# Antibody Fv variants against a bacterial YlxP-like protein

The target is a bacterial YlxP-like protein: MVVGILTVKLGIPGARSLKEKRKVVRSVKDRVKAKFNASIAEVANHDLHQTATLGVSVVSADAPHADSQLQKILSLINETALVSHVSTELLNINER

The starting Fv, with heavy (H:) and light (L:) chains each numbered sequentially: VH: QITLKESGPTLVKPTQTLTLTCTFSGFNLATDSGPLSWIRQPPGKALEWLASIINYVKPRYNPSLKSRLTVTKDTSKNQVVLTMTNMDPVDTATYYCARSENFAFFYWGQGTLVTVSS VL: DIQMTQSPSSLSTSVGDRVTITCRASQDIGGFFAWYQQKPGKAPKLLIYDASTLHSGVASRFSGSGSGTDFTFTISSLQPEDVATYFCQQGADRHFTFGQGTKLEIK

In silico complex, binder last:
Amino acid sequence: MVVGILTVKLGIPGARSLKEKRKVVRSVKDRVKAKFNASIAEVANHDLHQTATLGVSVVSADAPHADSQLQKILSLINETALVSHVSTELLNINER
Amino acid sequence: QITLKESGPTLVKPTQTLTLTCTFSGFNLATDSGPLSWIRQPPGKALEWLASIINYVKPRYNPSLKSRLTVTKDTSKNQVVLTMTNMDPVDTATYYCARSENFAFFYWGQGTLVTVSS
Amino acid sequence: DIQMTQSPSSLSTSVGDRVTITCRASQDIGGFFAWYQQKPGKAPKLLIYDASTLHSGVASRFSGSGSGTDFTFTISSLQPEDVATYFCQQGADRHFTFGQGTKLEIK
Repeated sequence: MVVGILTVKLGIPGARSLKEKRKVVRSVKDRVKAKFNASIAEVANHDLHQTATLGVSVVSADAPHADSQLQKILSLINETALVSHVSTELLNINER
Repeated sequence: QITLKESGPTLVKPTQTLTLTCTFSGFNLATDSGPLSWIRQPPGKALEWLASIINYVKPRYNPSLKSRLTVTKDTSKNQVVLTMTNMDPVDTATYYCARSENFAFFYWGQGTLVTVSS
Repeated sequence: DIQMTQSPSSLSTSVGDRVTITCRASQDIGGFFAWYQQKPGKAPKLLIYDASTLHSGVASRFSGSGSGTDFTFTISSLQPEDVATYFCQQGADRHFTFGQGTKLEIK
């Protein structure tokens, strides 16, 4: 079993308030959940109106598939906001 | 500590293709991809951003130069490569690689002067 | 493409004077804005990011302000080592654009 983890820092230059930022973050989360079987949440910078840090996880049988899902998720996020930093990790989990 | 170093030819003839390599340390491109950029500066002139690459994201290019530029990465070597086609004497410049954070360039290589002449 | 217009192009003033350099964006870029110092033969050095945040290790006499389209860089009391060219930069559109620079000299 492989767990793919994506951490992405976003810039949202059009947001002038936390309300506007939350609307953008919600749109990103909804779009990701609509196309992918993934967990996604804002994990840092909650009080900044032009910056958000999102965490994403996917589960797959193998590393190539997990990596491919993370690439597609990041591409979708990048359509909505500016990406300033990306960190990925693939965890191979031995259950037995 | 993050460091960057440019390498490649210092003299190129007109019409030839320039290939520059940025080698970096202090982070792993395979897992923690900070955005990497190429920026040039003609002698005595302003800085000009050329291209940026970040893992999993389509590279971005300066629109006025896009047809001449390609940026790629090699995660096994911790390197980013710039290719610029059809070089001309006006492209004589110091070429920098740089890493951005918060949409600003926190880390710069020392730069390499590329002269384009016959 | 976002244009960055920097003013003045050159400035000559005295040690201890207050220095002000401005930069204007052709469209609203929020706070996605930075200032750099460059000395001859050296790579640029980041001074200020996010329009007003002082980079680690940068002297407190340097400051930045502004948001949207109009940005200001200030040296509160000019020192001899501040002789350099200063550049503004935007990062709000997946493209980076630099101002043309301000050459700062001491009389």

All structures, and all verdicts on how a change affects binding, are computed rather than measured.

## H:T31D and L:A92K

The first candidate combines H:T31D with L:A92K and is predicted to bind far worse than the starting design. Originally, H:T31 in CDR-H1 forms a main-chain hydrogen bond with target T88, while L:A92 in CDR-L3 only grazes target P13 and L82. The candidate cannot be placed reliably on the target, so its contacts are unknown and neither change can be singled out. The start remains the running best.

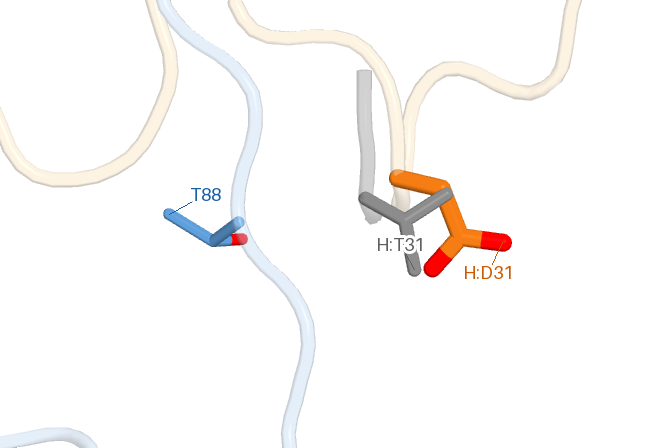
H:T31D near target T88, with the candidate overlaid on the earlier design's pose, the old side chain in gray, the new in orange and the target in blue. The close-ups each come from a single predicted structure, whose polar contacts are dashed; some don't hold up in repeat predictions, and the text doesn't count them.

## H:I54N

With H:I54N, predicted binding is far worse, and the change is dropped. The CDR-H2 isoleucine rests against H85 and V86 on a target strand, whereas the asparagine version yields no dependable model of the complex. Asparagine is similar in size but polar, which suggests that this spot needs a nonpolar surface.

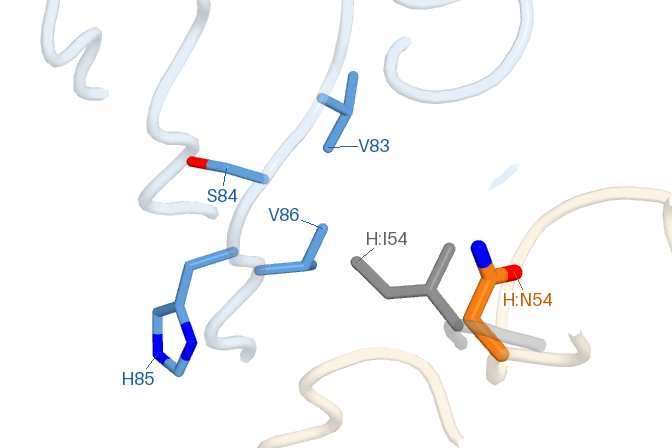
H:I54N beside target V83, S84, H85 and V86.

## H:T31Q

H:T31Q leaves predicted binding about the same, so threonine stays. Glutamine makes the same hydrogen bond to target T88. Because that bond joins the two backbones, it can plausibly survive a swap between these neutral, polar side chains.

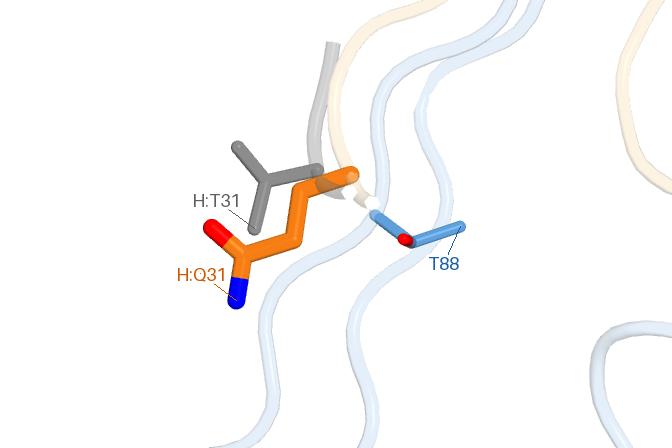
H:T31Q with target T88.

## H:V57L

The H:V57L candidate is predicted to bind better and becomes the running best. Valine at this CDR-H2 position lies against L74 and N78 on a target helix. Leucine keeps those contacts and also reaches target V83 on the strand. Its extra carbon probably helps fill a largely hydrophobic space between helix and strand.

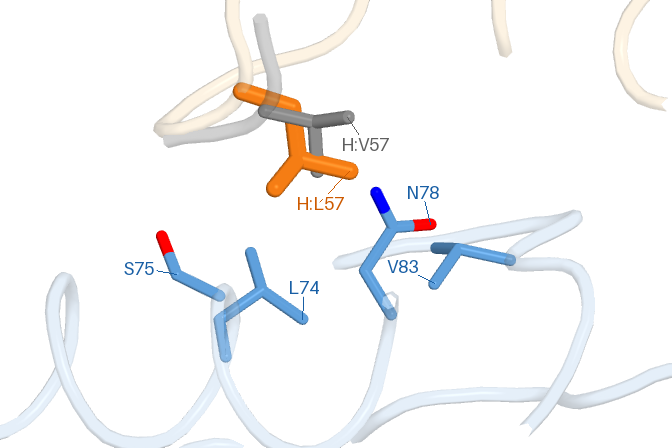
H:V57L among target L74, S75, N78 and V83.

## H:L57V and L:R94P

Pairing the reversion H:L57V with L:R94P gives far worse predicted binding, and neither is kept. Valine gives up target V83. In CDR-L3, proline still touches target L82 but loses the arginine's hydrogen bonds to the backbone of target N78 and A81. A new contact between L:A92 and target P13 evidently does not compensate. The earlier comparison of valine and leucine suggests that the reversion accounts for some of the loss.

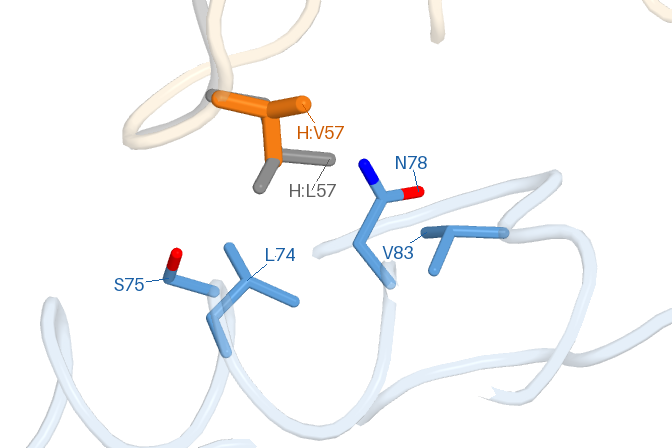
H:L57V with target L74, S75, N78 and V83.

## H:P35Y

Predicted binding is essentially unchanged by H:P35Y. The CDR-H1 proline sits against target S84, while tyrosine only skims target V83 and S84. Elsewhere, H:Y56 gains contact with target V86, and H:R99 forms a hydrogen bond to target H85. These gains may offset the looser local fit, and the running best keeps its proline.

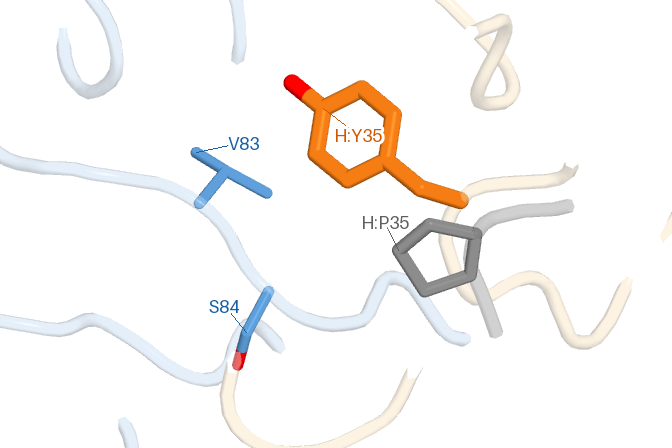
H:P35Y next to target V83 and S84.

## L:R94P

On its own, L:R94P is predicted to bind worse and is set aside. Contact with target L82 again survives, while the hydrogen bonds to the main chain of target N78 and A81 disappear. Arginine can donate such bonds from the tip of a long side chain, and proline has no donor. With H:L57 still in place, this candidate shows that the light-chain change has a cost of its own.

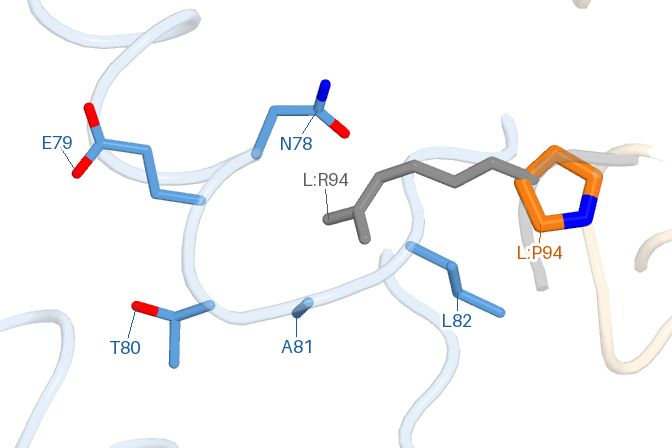
L:R94P alongside target N78, E79, T80, A81 and L82.

## H:D32E

H:D32E makes no real difference to predicted binding and is not adopted. Either acid at this CDR-H1 position hydrogen-bonds to target H85, and the longer glutamate also leans against it. The shared polar contact may matter more than the little surface that a methylene adds.

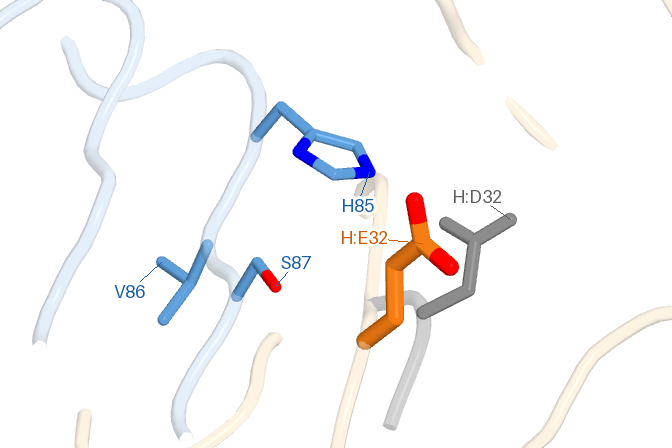
H:D32E near target H85, V86 and S87.

## H:Y56T

A candidate carrying H:Y56T is predicted to bind about as well as the running best, which stays as it is. The CDR-H2 tyrosine hydrogen-bonds to target D67 and lies across target D67, Q71, L74 and T88. Threonine retains only the Q71 contact. However, H:N55 now meets target L74 and V86, and H:L57 meets target S75, so neighboring residues appear to make up for the missing ring.

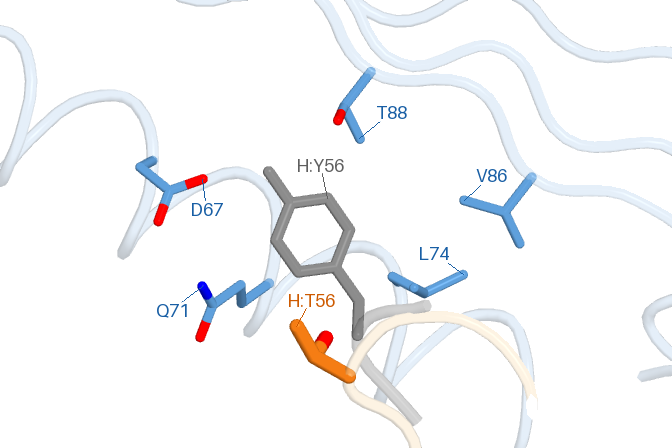
H:Y56T with target D67, Q71, L74, V86 and T88.

## L:R94G

Modelled binding is worse with L:R94G, so arginine is retained. Glycine loses the hydrogen bonds to the backbone of target N78 and A81 and hardly reaches target L82. Since flexible glycine and rigid proline both fall short, the likely common cause is the absence of arginine's hydrogen bonds.

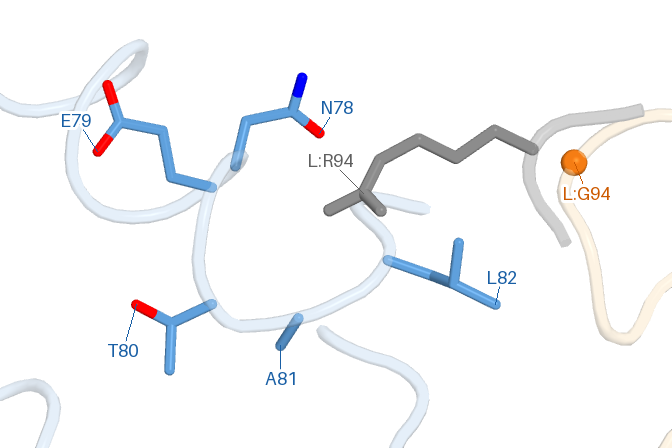
L:R94G beside target N78, E79, T80, A81 and L82.

## H:G34Y

H:G34Y brings better predicted binding and joins H:V57L in the running best. Glycine in CDR-H1 makes only glancing contact with target H85, whereas tyrosine settles against it. An aromatic ring offers the histidine a broad, flat surface, probably covering an area that glycine leaves open.

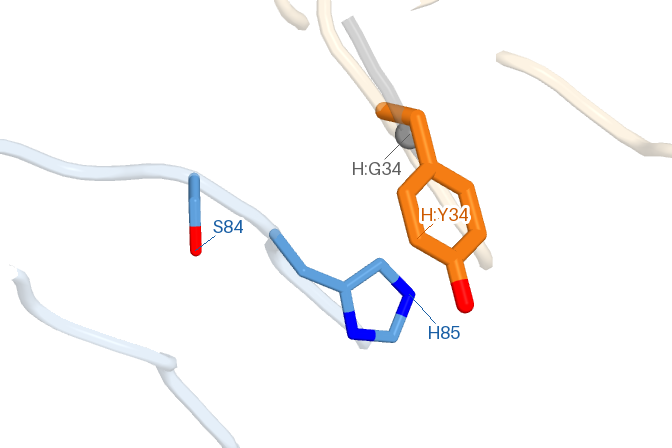
H:G34Y with target S84 and H85.

## L:D93I

The prediction for L:D93I is about the same binding, and aspartate stays. Both residues merely brush target L82 from CDR-L3. Exchanging a charge for a hydrophobic group seems to matter little where neither side chain really engages the target.

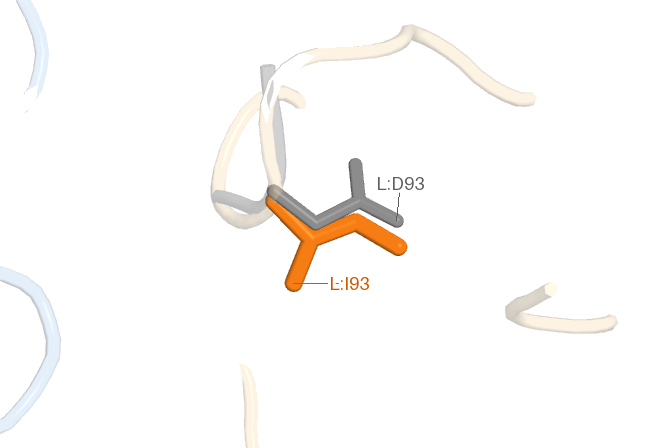
L:D93I, with no target residue near enough to be drawn.

## H:L29F and H:R60Y

Together, H:L29F and H:R60Y give a candidate predicted to bind better, and both enter the running best. Neither leucine nor phenylalanine at H:29 in CDR-H1 makes lasting contact with the target. Nor does H:R60 in CDR-H2, but H:Y60 hydrogen-bonds to target N78, the helix residue already engaged by H:L57 and L:R94. That bond is a plausible contributor, though phenylalanine could act indirectly by shaping its loop. The changes are not tested apart, so the gain belongs to the pair.

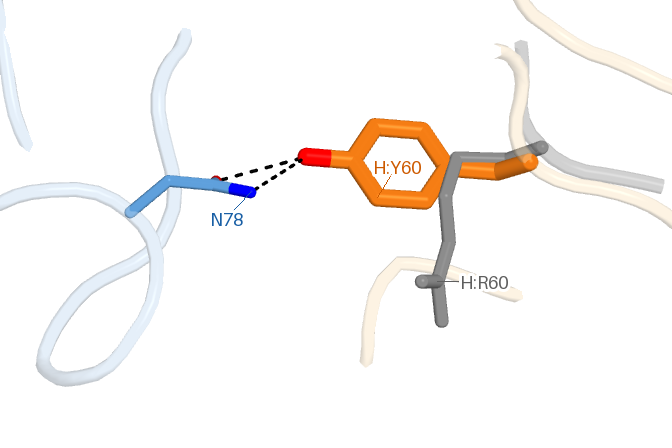
H:R60Y near target N78.

## H:S33L and H:Y56H

Combining H:S33L and H:Y56H makes predicted binding far worse, and both are discarded. Leucine in CDR-H1 preserves serine's main-chain hydrogen bond with target V86 and adds side-chain contact there. Histidine touches and hydrogen-bonds to target Q71, but loses tyrosine's bond to target D67 and its contacts with target D67, L74, V86 and T88. H:I54 also parts from target H85, and H:L57 from target V83. CDR-H2 appears to loosen more widely, though either change or both could be responsible.

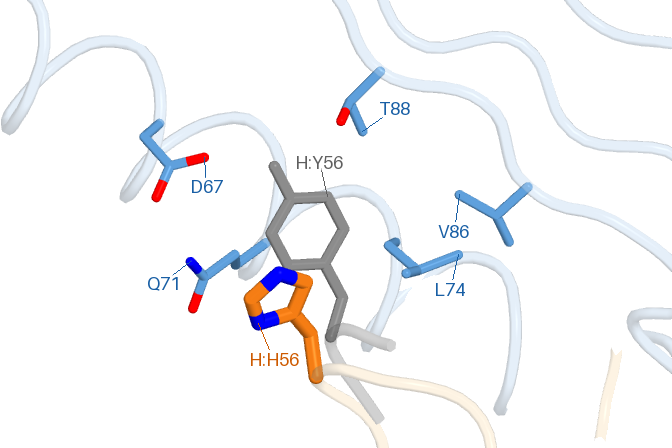
H:Y56H among target D67, Q71, L74, V86 and T88.

## H:P35I

With H:P35I, expected binding holds roughly level, and proline is kept. Isoleucine rests on target S84 just as proline does. Taken with the tyrosine result, this suggests a tolerant position that does not depend on proline's rigidity.

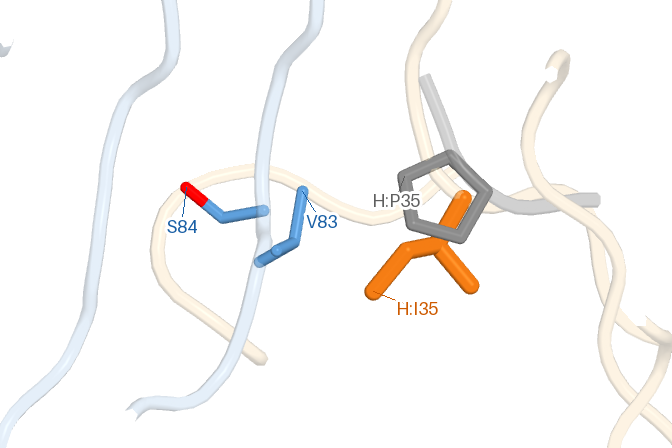
H:P35I beside target V83 and S84.

## H:S33R

The H:S33R candidate is predicted to bind worse, so serine remains. Arginine keeps the backbone bond with target V86, lies against target V86 and T88, and adds a hydrogen bond to T88. H:Y56 also picks up target L70. These added contacts do not explain the loss. One possibility, compatible with the candidate containing H:S33L, is that a bulky side chain is awkward where the two backbones pair.

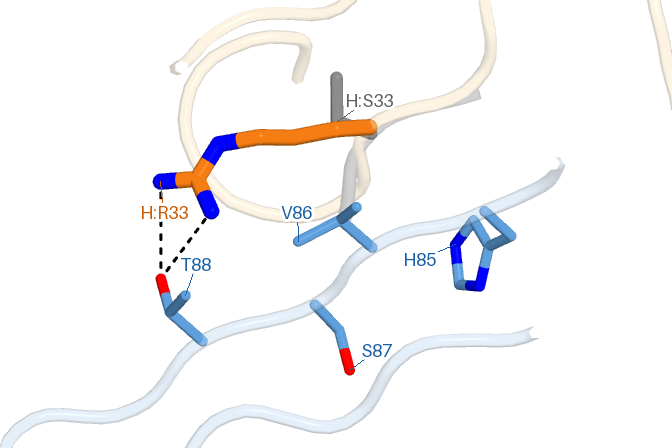
H:S33R along target H85, V86, S87 and T88.

## H:L29F, H:G34Y, H:V57L and H:R60Y together

The best design overall is: VH: QITLKESGPTLVKPTQTLTLTCTFSGFNFATDSYPLSWIRQPPGKALEWLASIINYLKPYYNPSLKSRLTVTKDTSKNQVVLTMTNMDPVDTATYYCARSENFAFFYWGQGTLVTVSS VL: DIQMTQSPSSLSTSVGDRVTITCRASQDIGGFFAWYQQKPGKAPKLLIYDASTLHSGVASRFSGSGSGTDFTFTISSLQPEDVATYFCQQGADRHFTFGQGTKLEIK

It carries these four heavy-chain changes with the light chain unaltered, and it is predicted to bind far better than the start, with a confidently modelled interface. A salt bridge between L:D28 and target R16, present at the start, is not among its contacts.

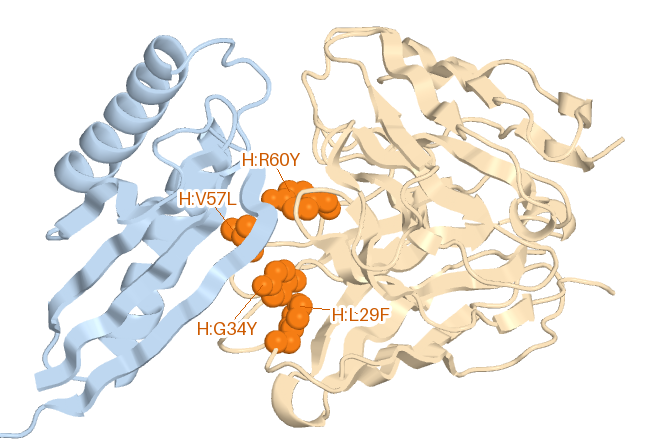
The whole final complex, with the target in pale blue, the binder in pale orange and the side chains that differ from the start as orange spheres.

## What the predictions favor

Along the target strand from V83 to T88, the predictions favor backbone pairing backed by nonpolar and aromatic contact. H:T31 and H:S33 supply the main-chain hydrogen bonds, with small serine preferred at H:33. Target H85 is best served by an aromatic ring at H:34 and hydrophobic isoleucine at H:54, with either acid at H:32.

Toward the helix, they favor leucine over valine at H:57, spanning target L74 and V83, and arginine at L:94, bonding to the backbone of target N78 and A81. H:Y60, which also bonds to N78, is favored in company with H:F29. H:Y56 covers much of the helix, although threonine does about as well in the setting where it is tried.

The remaining contacts come from H:F103 on target G11 and L82 to S84, L:F32 on target G11 to P13 and Q50, and hydrogen bonds from H:N102 to target K9 and L:G31 to target Q50. These positions are never varied, so their preferences are unknown.

The single changes tried at H:31, H:32, H:35 and L:93 offer no clear predicted gain. The predictions argue against asparagine at H:54, arginine at H:33, and proline or glycine at L:94, as well as H:T31D combined with L:A92K and H:S33L combined with H:Y56H.